Target: armadillo repeat-containing protein 8 from Scleractinia (the sequence may be one domain of it).

Target sequence: MKTLGLMRNLLSGREDIDRIMLLHGARVMESVKPILDSETRTEDVKEQALCVIANIANGSSAKDFVMRDEILLKRLMHYMMNDSVKLQMAATYCVSNLVWSTEDGAVDRQQKLRDLGVQKLLQSLLTTSDVNLFERVKTALQQFT

Starting binder, a 74-residue minibinder: DAALDLLIDATIDLIEGYEANPGIDPIVGEYSDEEAERLSRETGLPYANFADRSRLAELQQQLAELLRERAARQ

Here is the predicted structure of the unmutated complex.
Amino acid sequence: MKTLGLMRNLLSGREDIDRIMLLHGARVMESVKPILDSETRTEDVKEQALCVIANIANGSSAKDFVMRDEILLKRLMHYMMNDSVKLQMAATYCVSNLVWSTEDGAVDRQQKLRDLGVQKLLQSLLTTSDVNLFERVKTALQQFT
Amino acid sequence: DAALDLLIDATIDLIEGYEANPGIDPIVGEYSDEEAERLSRETGLPYANFADRSRLAELQQQLAELLRERAARQ
Repeated sequence: MKTLGLMRNLLSGREDIDRIMLLHGARVMESVKPILDSETRTEDVKEQALCVIANIANGSSAKDFVMRDEILLKRLMHYMMNDSVKLQMAATYCVSNLVWSTEDGAVDRQQKLRDLGVQKLLQSLLTTSDVNLFERVKTALQQFT
Repeated sequence: DAALDLLIDATIDLIEGYEANPGIDPIVGEYSDEEAERLSRETGLPYANFADRSRLAELQQQLAELLRERAARQ
């Protein structure tokens, strides 16, 4: 069963994301976070889990489920430093959604992530030779004021 | 299992929301040119008939699949 892909599809529109997380957020996080903490799960499964987190981060009120979990935020930073460009891309996309400058609360989210070292990590990733990762990192950095 | 039950519960909740407010049911996808051509050929319907997919229809199809999966595990 491809439960992560189905979860990504459920969490694909902002209003649906916020409604699902309001009603089931703890269950969603319990389903997804252990995958990111695992040493035995495949790269593809970890990428799908990061994409679920990225979709949650694209919600409005749902962003709080990610922002309040500092262990998860540090795990995202670990994935940004991963050897796999695919995992780096997914983790950077999560960050980009959290810091998106036109969203309510963006200044506070940007400051918290800056304090955790995410902005400096993004700056260091600009040296990547992968064009797609470079553009995603650049886009995320452009959101910081 | 817990993940399957979560998906079923969340899908039902979204379906109920769209059934209560049909005017908010968005178009959530489109067929590619290749998919639309294939479906037109296979069904015999004009290419233009393969319109965008609604969210409610997608969720109803997903719920049916999830319920079949749960039944198979019992």

The structures, contacts and outcomes below all come from computed prediction, not measurement, and real binding may differ.

## Round 1: D13→E/Q62→E

Replacing D13 on the binder's first helix and Q62 on its third with glutamate ranks worse than the starting design, which remains the running best. D13 packs on target L23 and hydrogen-bonds to target H24; E13 keeps the packing but loses the hydrogen bond. Q62 packs on target L6, whereas E62 only grazes L10. The lost bond to H24 is a plausible cost, although the two substitutions cannot be separated.

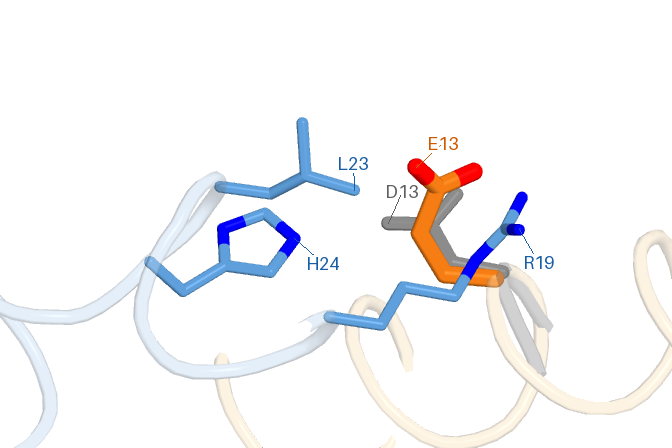
Binder D13→E, old side chain gray and new one orange, with target R19, L23 and H24 in blue. Dashes in these pictures mark polar contacts in a single prediction; a bond that most other predictions lack is treated as absent in the text.

## Round 2: A10→M/Y18→K/E37→R

This combination, two substitutions on helix 1 and one on helix 2, falls far behind in the prediction and is not kept. M10 adds packing on target L10 to A10's existing contact with I20. Y18 both packs on and hydrogen-bonds to target D16; K18 forms a salt bridge with D16 instead. Position 37 has no steady target contact either way, and Q62 loses its packing on L6. Perhaps the new charge pair does not make up for the lost aromatic packing.

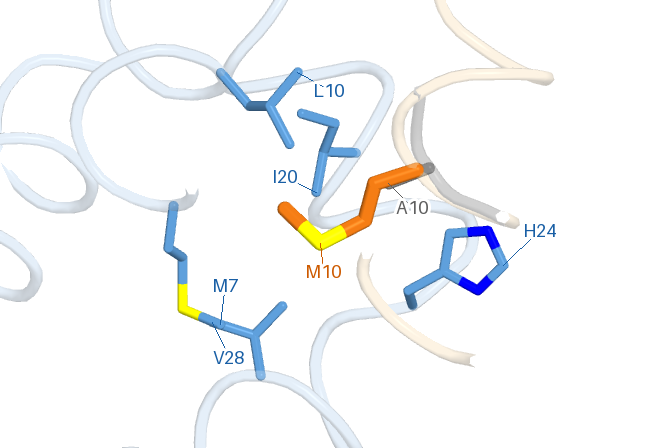
Binder A10→M beside target M7, L10, I20, H24 and V28.

## Round 3: L6→I/L7→S/R55→K

Changing two neighboring leucines on helix 1 and an arginine on helix 3 is predicted to impair binding severely, so the running best stands. In that design, L6 packs on target H24, R27 and V28, and L7 on T3, L6 and M7. R55 pairs with D16 and hydrogen-bonds to the backbone of N9 and L10. The altered binder yields no bound arrangement that can be trusted, so its contacts cannot be compared. Small, polar S7 probably suits the greasy contacts of L7 poorly, but the blame may be shared.

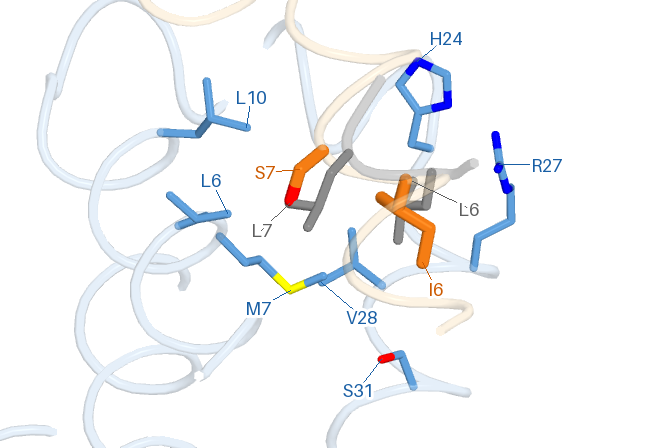
Binder L6→I and L7→S near target L6, M7, L10, H24, R27, V28 and S31.

## Round 4: D9→E/P22→R

Lengthening the acid at position 9 of helix 1 while placing arginine in the loop at 22 comes out behind in the prediction; neither substitution is carried forward. D9 forms a salt bridge with target R27, and so does E9. Neither P22 nor R22 holds a steady target contact. The listed contacts therefore do not explain the decline.

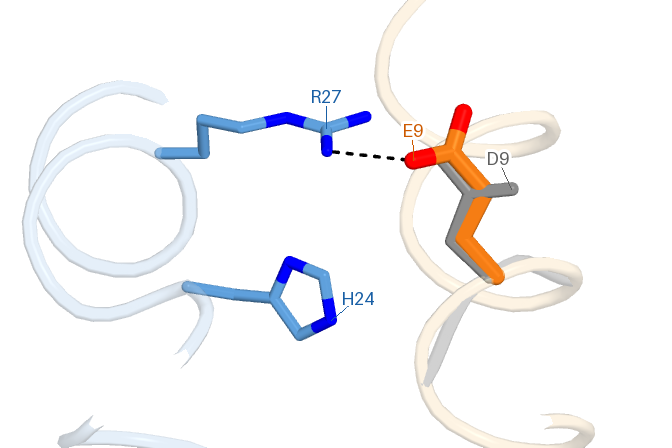
Binder D9→E with target H24 and R27.

## Round 5: D5→Y/D9→W

Two aromatic residues replace two acids on helix 1, and the pair underperforms the running best in silico, leaving it unchanged. D5 touches target R27 only lightly, and Y5 has no steady contact. D9's salt bridge with R27 disappears, while W9 merely brushes H24. Losing negative charge beside a positively charged arginine is a likely part of the cost.

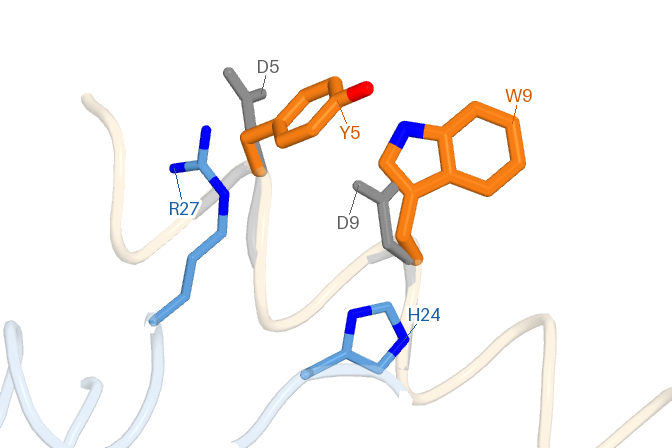
Binder D5→Y and D9→W with target H24 and R27.

## Round 6: A3→I/E69→K

With isoleucine near the start of helix 1 and lysine on helix 3, the design ranks far worse and is set aside. I3 packs on target S31, which A3 only grazes. E69 packs on target M1, but K69 makes just slight contact with K2 and L6. Bringing lysine close to K2 puts like charges together, a possible penalty. The whole binder also shifts in the model, which blurs any residue-by-residue account.

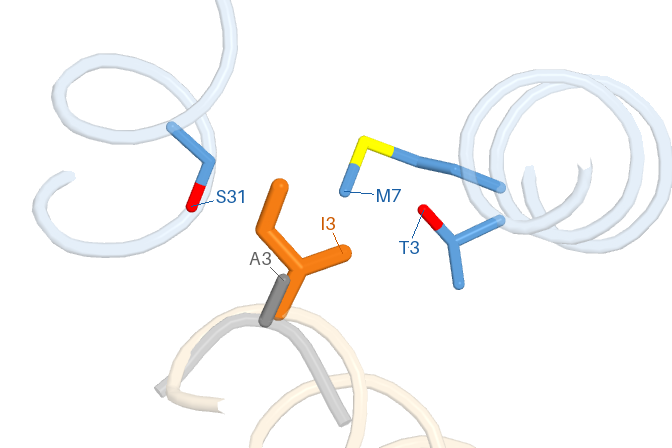
Binder A3→I near target T3, M7 and S31.

## Round 7: A10→M/D13→S/S32→T

Two helix 1 substitutions and one in a loop are predicted to improve binding, and all three enter the new running best. M10 packs on target M7, L10, I20 and V28, where A10 reaches only I20. S13 gives up D13's packing on L23 but keeps a hydrogen bond to H24 and gains one from its backbone to R19. Position 32 makes no steady contact before or after. Elsewhere, D9 gains a backbone hydrogen bond to H24, while L6 loses its packing on H24. The larger hydrophobic surface of M10 may help, but it also appeared in round 2's poor combination, so it cannot be given sole credit.

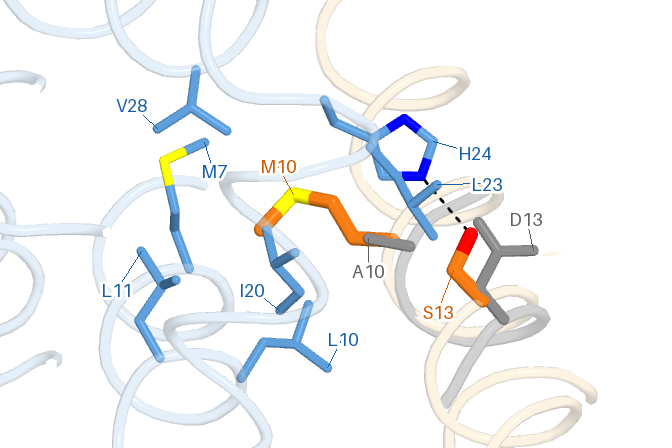
Binder A10→M and D13→S among target M7, L10, L11, I20, L23, H24 and V28.

## Round 8: A3→E/S13→N/E69→R

Measured against the new running best, these substitutions on helices 1 and 3 are expected to reduce affinity, and none is retained. N13 packs on target H24 but loses both S13's hydrogen bond to H24 and its backbone bond to R19. E3 and R69 make only light contacts. D9 also loses its backbone bond to H24. As in round 1, a missing hydrogen bond from position 13 to H24 offers a reasonable, unproven explanation.

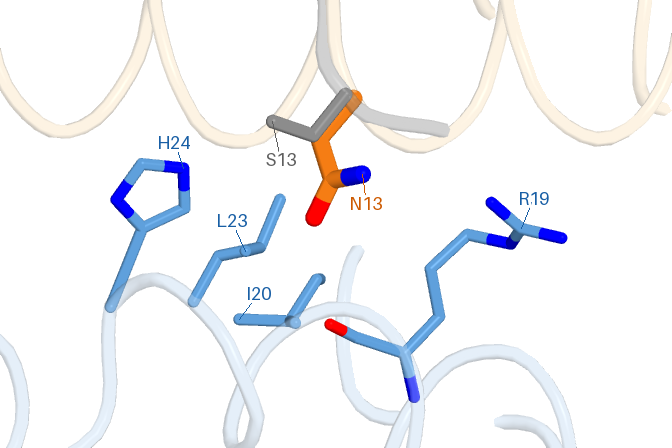
Binder S13→N with target R19, I20, L23 and H24.

## Round 9: R55→E/L66→I/E69→I

Three helix 3 substitutions leave the design far behind in the prediction, and the running best holds. R55 pairs with target D16 and hydrogen-bonds to N9 and to the backbone of N9 and L10; E55 has no steady contact. I66 touches L6 as lightly as L66 did, while I69 gains packing on K2. Y18 also stops packing on D16. Reversing the charge at 55 sets an acid near D16, a likely contributor to the large loss.

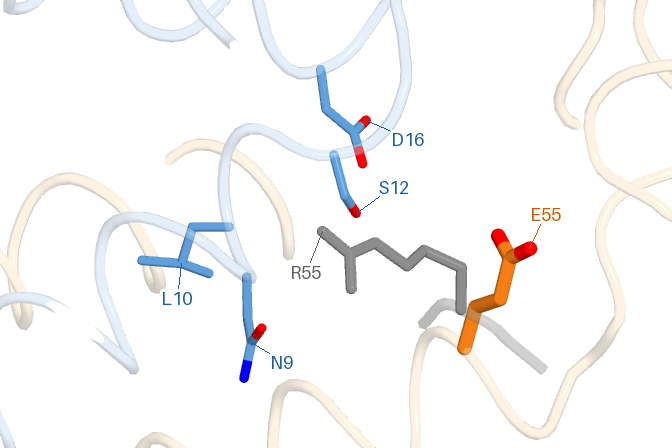
Binder R55→E near target N9, L10, S12 and D16.

## Round 10: L7→M/S13→R/L14→K

This helix 1 trio ranks worse, despite several new contacts, and is dropped. M7 packs on the same target residues as L7: T3, L6 and M7. R13 keeps the backbone bond to R19 and packs on I20, L23 and H24, but loses the hydrogen bond to H24. K14 gains a salt bridge with D16 and hydrogen bonds to S12, yet no longer packs on R19 or I20. The binder shifts, and Y18 loses its contacts with D16. Bringing R13 near R19 may add unfavorable like charge.

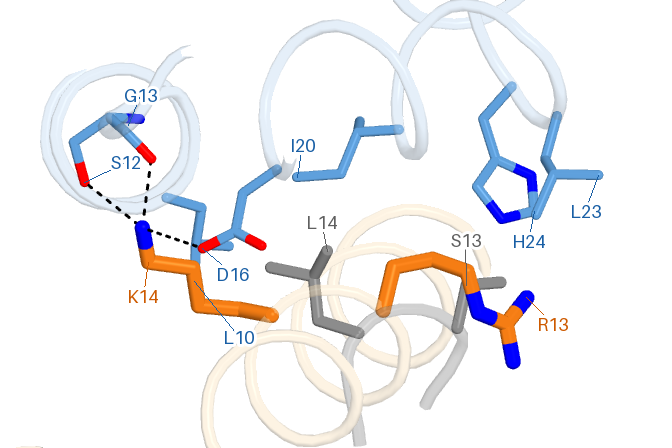
Binder S13→R and L14→K with target L10, S12, G13, D16, I20, L23 and H24.

## Round 11: L7→Y/I24→L

Tyrosine on helix 1 and leucine in the loop at 24 come out level with the running best, which is left as it was. Y7 retains L7's packing on target T3, L6 and M7 and adds hydrogen bonds to T3, including its backbone. I24 and L24 both only graze E15. L6 loses its packing on V28, which might offset the gains at 7.

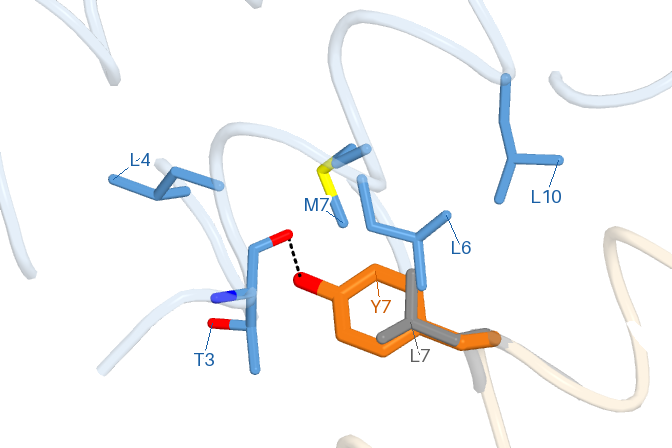
Binder L7→Y with target T3, L4, L6, M7 and L10.

## Round 12: L7→V/L14→N

These two helix 1 substitutions underperform in silico and are not carried forward. V7 still packs on target T3, L6 and M7. N14 keeps packing on D16 and I20 and gains a hydrogen bond to the backbone of L10, but loses L14's packing on R19. R55 also loses its salt bridge with D16. Polar N14 may be a poorer fit than leucine beside I20, though V7 could contribute too.

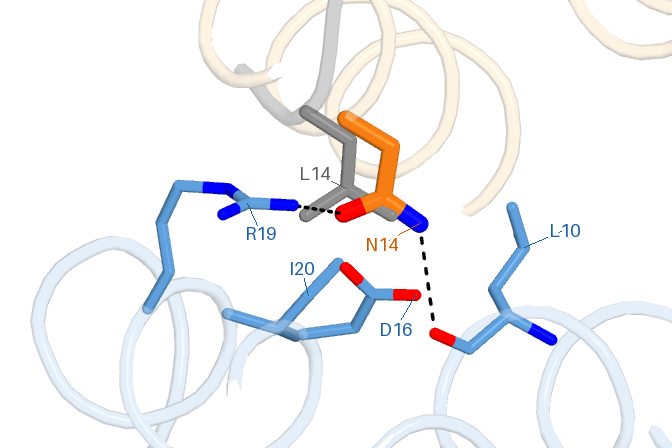
Binder L14→N near target L10, D16, R19 and I20.

## Round 13: I24→M/Q61→A

Methionine in the loop and alanine on helix 3 outperform the running best in silico; both substitutions are adopted. M24 touches target E15 as slightly as I24 did, and neither Q61 nor A61 has a steady target contact. The interface contacts offer no clear reason for the gain, nor do they show which substitution matters.

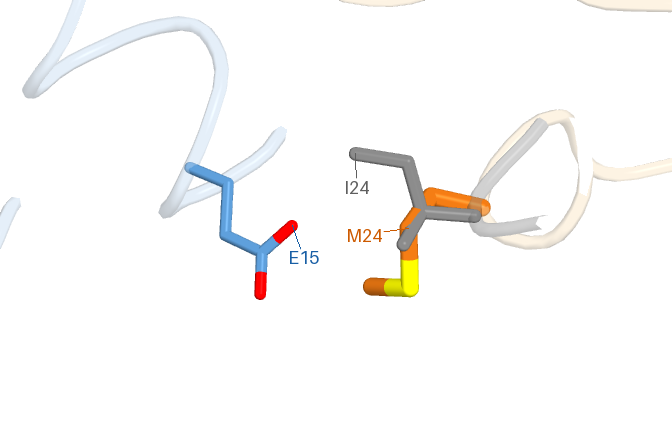
Binder I24→M beside target E15.

## Round 14: A3→M/Y18→K

Tested on the updated design, this helix 1 pair is predicted to impair binding, and the running best stays. M3 packs on target T3 and S31, where A3 only grazes T3. K18 forms a salt bridge with D16 but loses Y18's packing and hydrogen bond there. The lost aromatic contact may outweigh the gain at 3.

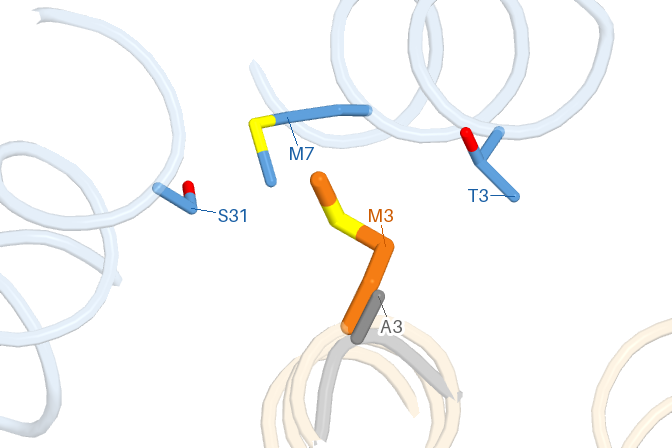
Binder A3→M with target T3, M7 and S31.

## Round 15: A3→M/Y18→K/D25→T

The same pair, now joined by threonine in the loop at 25, again comes out behind, and nothing is kept. M3 packs on target M7 as well as T3 and S31, while K18 repeats its exchange of tyrosine's contacts for a salt bridge with D16. Position 25 has no steady contact in either form. Loss of the aromatic side chain at 18 remains a plausible cost.

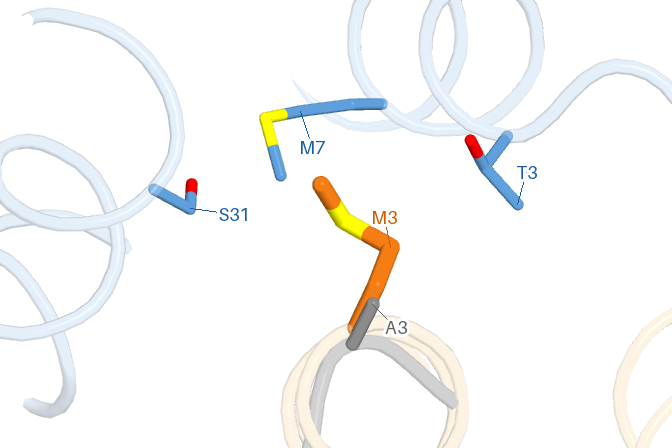
Binder A3→M, from the combination with Y18→K and D25→T, near target T3, M7 and S31.

## Round 16: A3→M/I27→L/L45→I

Here M3 is combined with two loop substitutions, and the design ranks worse than the running best, which is retained. M3 again packs on target T3, M7 and S31. Positions 27 and 45 have no steady target contact before or after. More contact at 3 thus accompanies a poorer prediction, and the contacts do not say why.

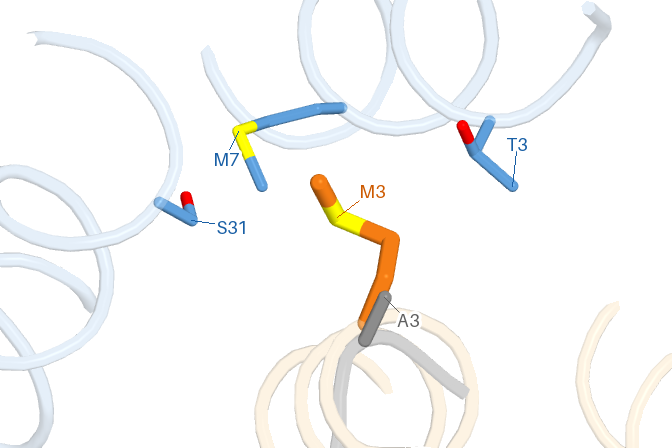
Binder A3→M, from the combination with I27→L and L45→I, near target T3, M7 and S31.

## Round 17: D9→N/G17→E/L66→I

This set, spread over helices 1 and 3, is expected to reduce affinity, so the running best is unchanged. N9 keeps the backbone hydrogen bond to target H24 but loses D9's salt bridge with R27. E17 gains packing and a salt bridge with R19, and I66 touches L6 as lightly as L66 did. S13 loses its backbone bond to R19. Removing the negative charge at 9 is a likely drawback, even with a new charge pair nearby.

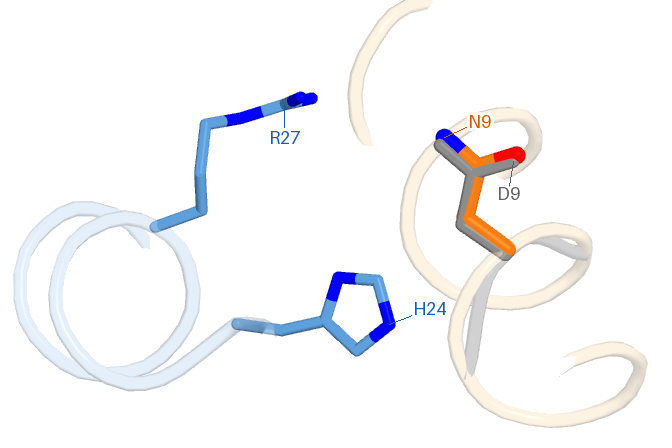
Binder D9→N with target H24 and R27.

## What this target wants from a binder

The final design carries A10→M, D13→S, I24→M, S32→T and Q61→A, and ranks better than the start.

Final binder sequence: DAALDLLIDMTISLIEGYEANPGMDPIVGEYTDEEAERLSRETGLPYANFADRSRLAELQAQLAELLRERAARQ

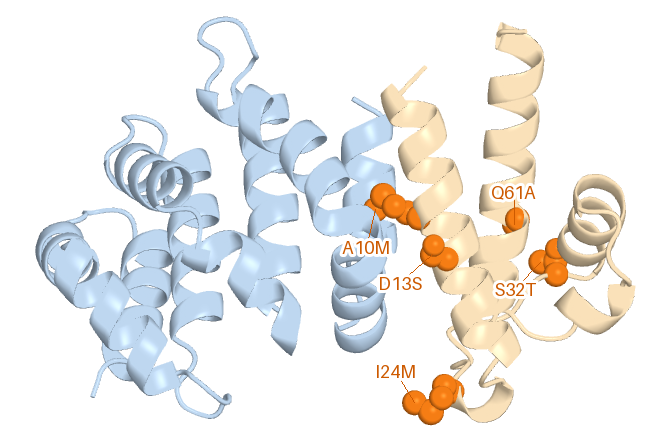
The whole final complex, target pale blue and binder pale orange, with the side chains that differ from the start as orange spheres.

The predictions favor a first helix that sets hydrophobic side chains against the target's helices. L6 packs on R27 and V28, L7 on T3, L6 and M7, and L14 on L10, D16, R19 and I20. Tyrosine at 7 comes out level, but polar replacements at 7 and 14 appear only in losing combinations. Methionine at 10 adds broad hydrophobic contact and belongs to a winning set, though also to a losing one.

Around this core, polar and charged positions look specific. Aspartate at 9 faces R27, and glutamate, tryptophan and asparagine there all occur in weaker predictions. At 13, small serine, bonded to H24, is favored over the glutamate, asparagine and arginine tried. Y18 and R55 both engage D16; lysine at either position, or glutamate at 55, accompanies a predicted loss. Most of these substitutions came in combinations, so their separate effects remain uncertain.

More contact is not reliably better: larger side chains at 3 gain packing without a better prediction. The safest reading is to keep the hydrophobic face, the acid at 9 and the arginine at 55, and to avoid placing like charges together.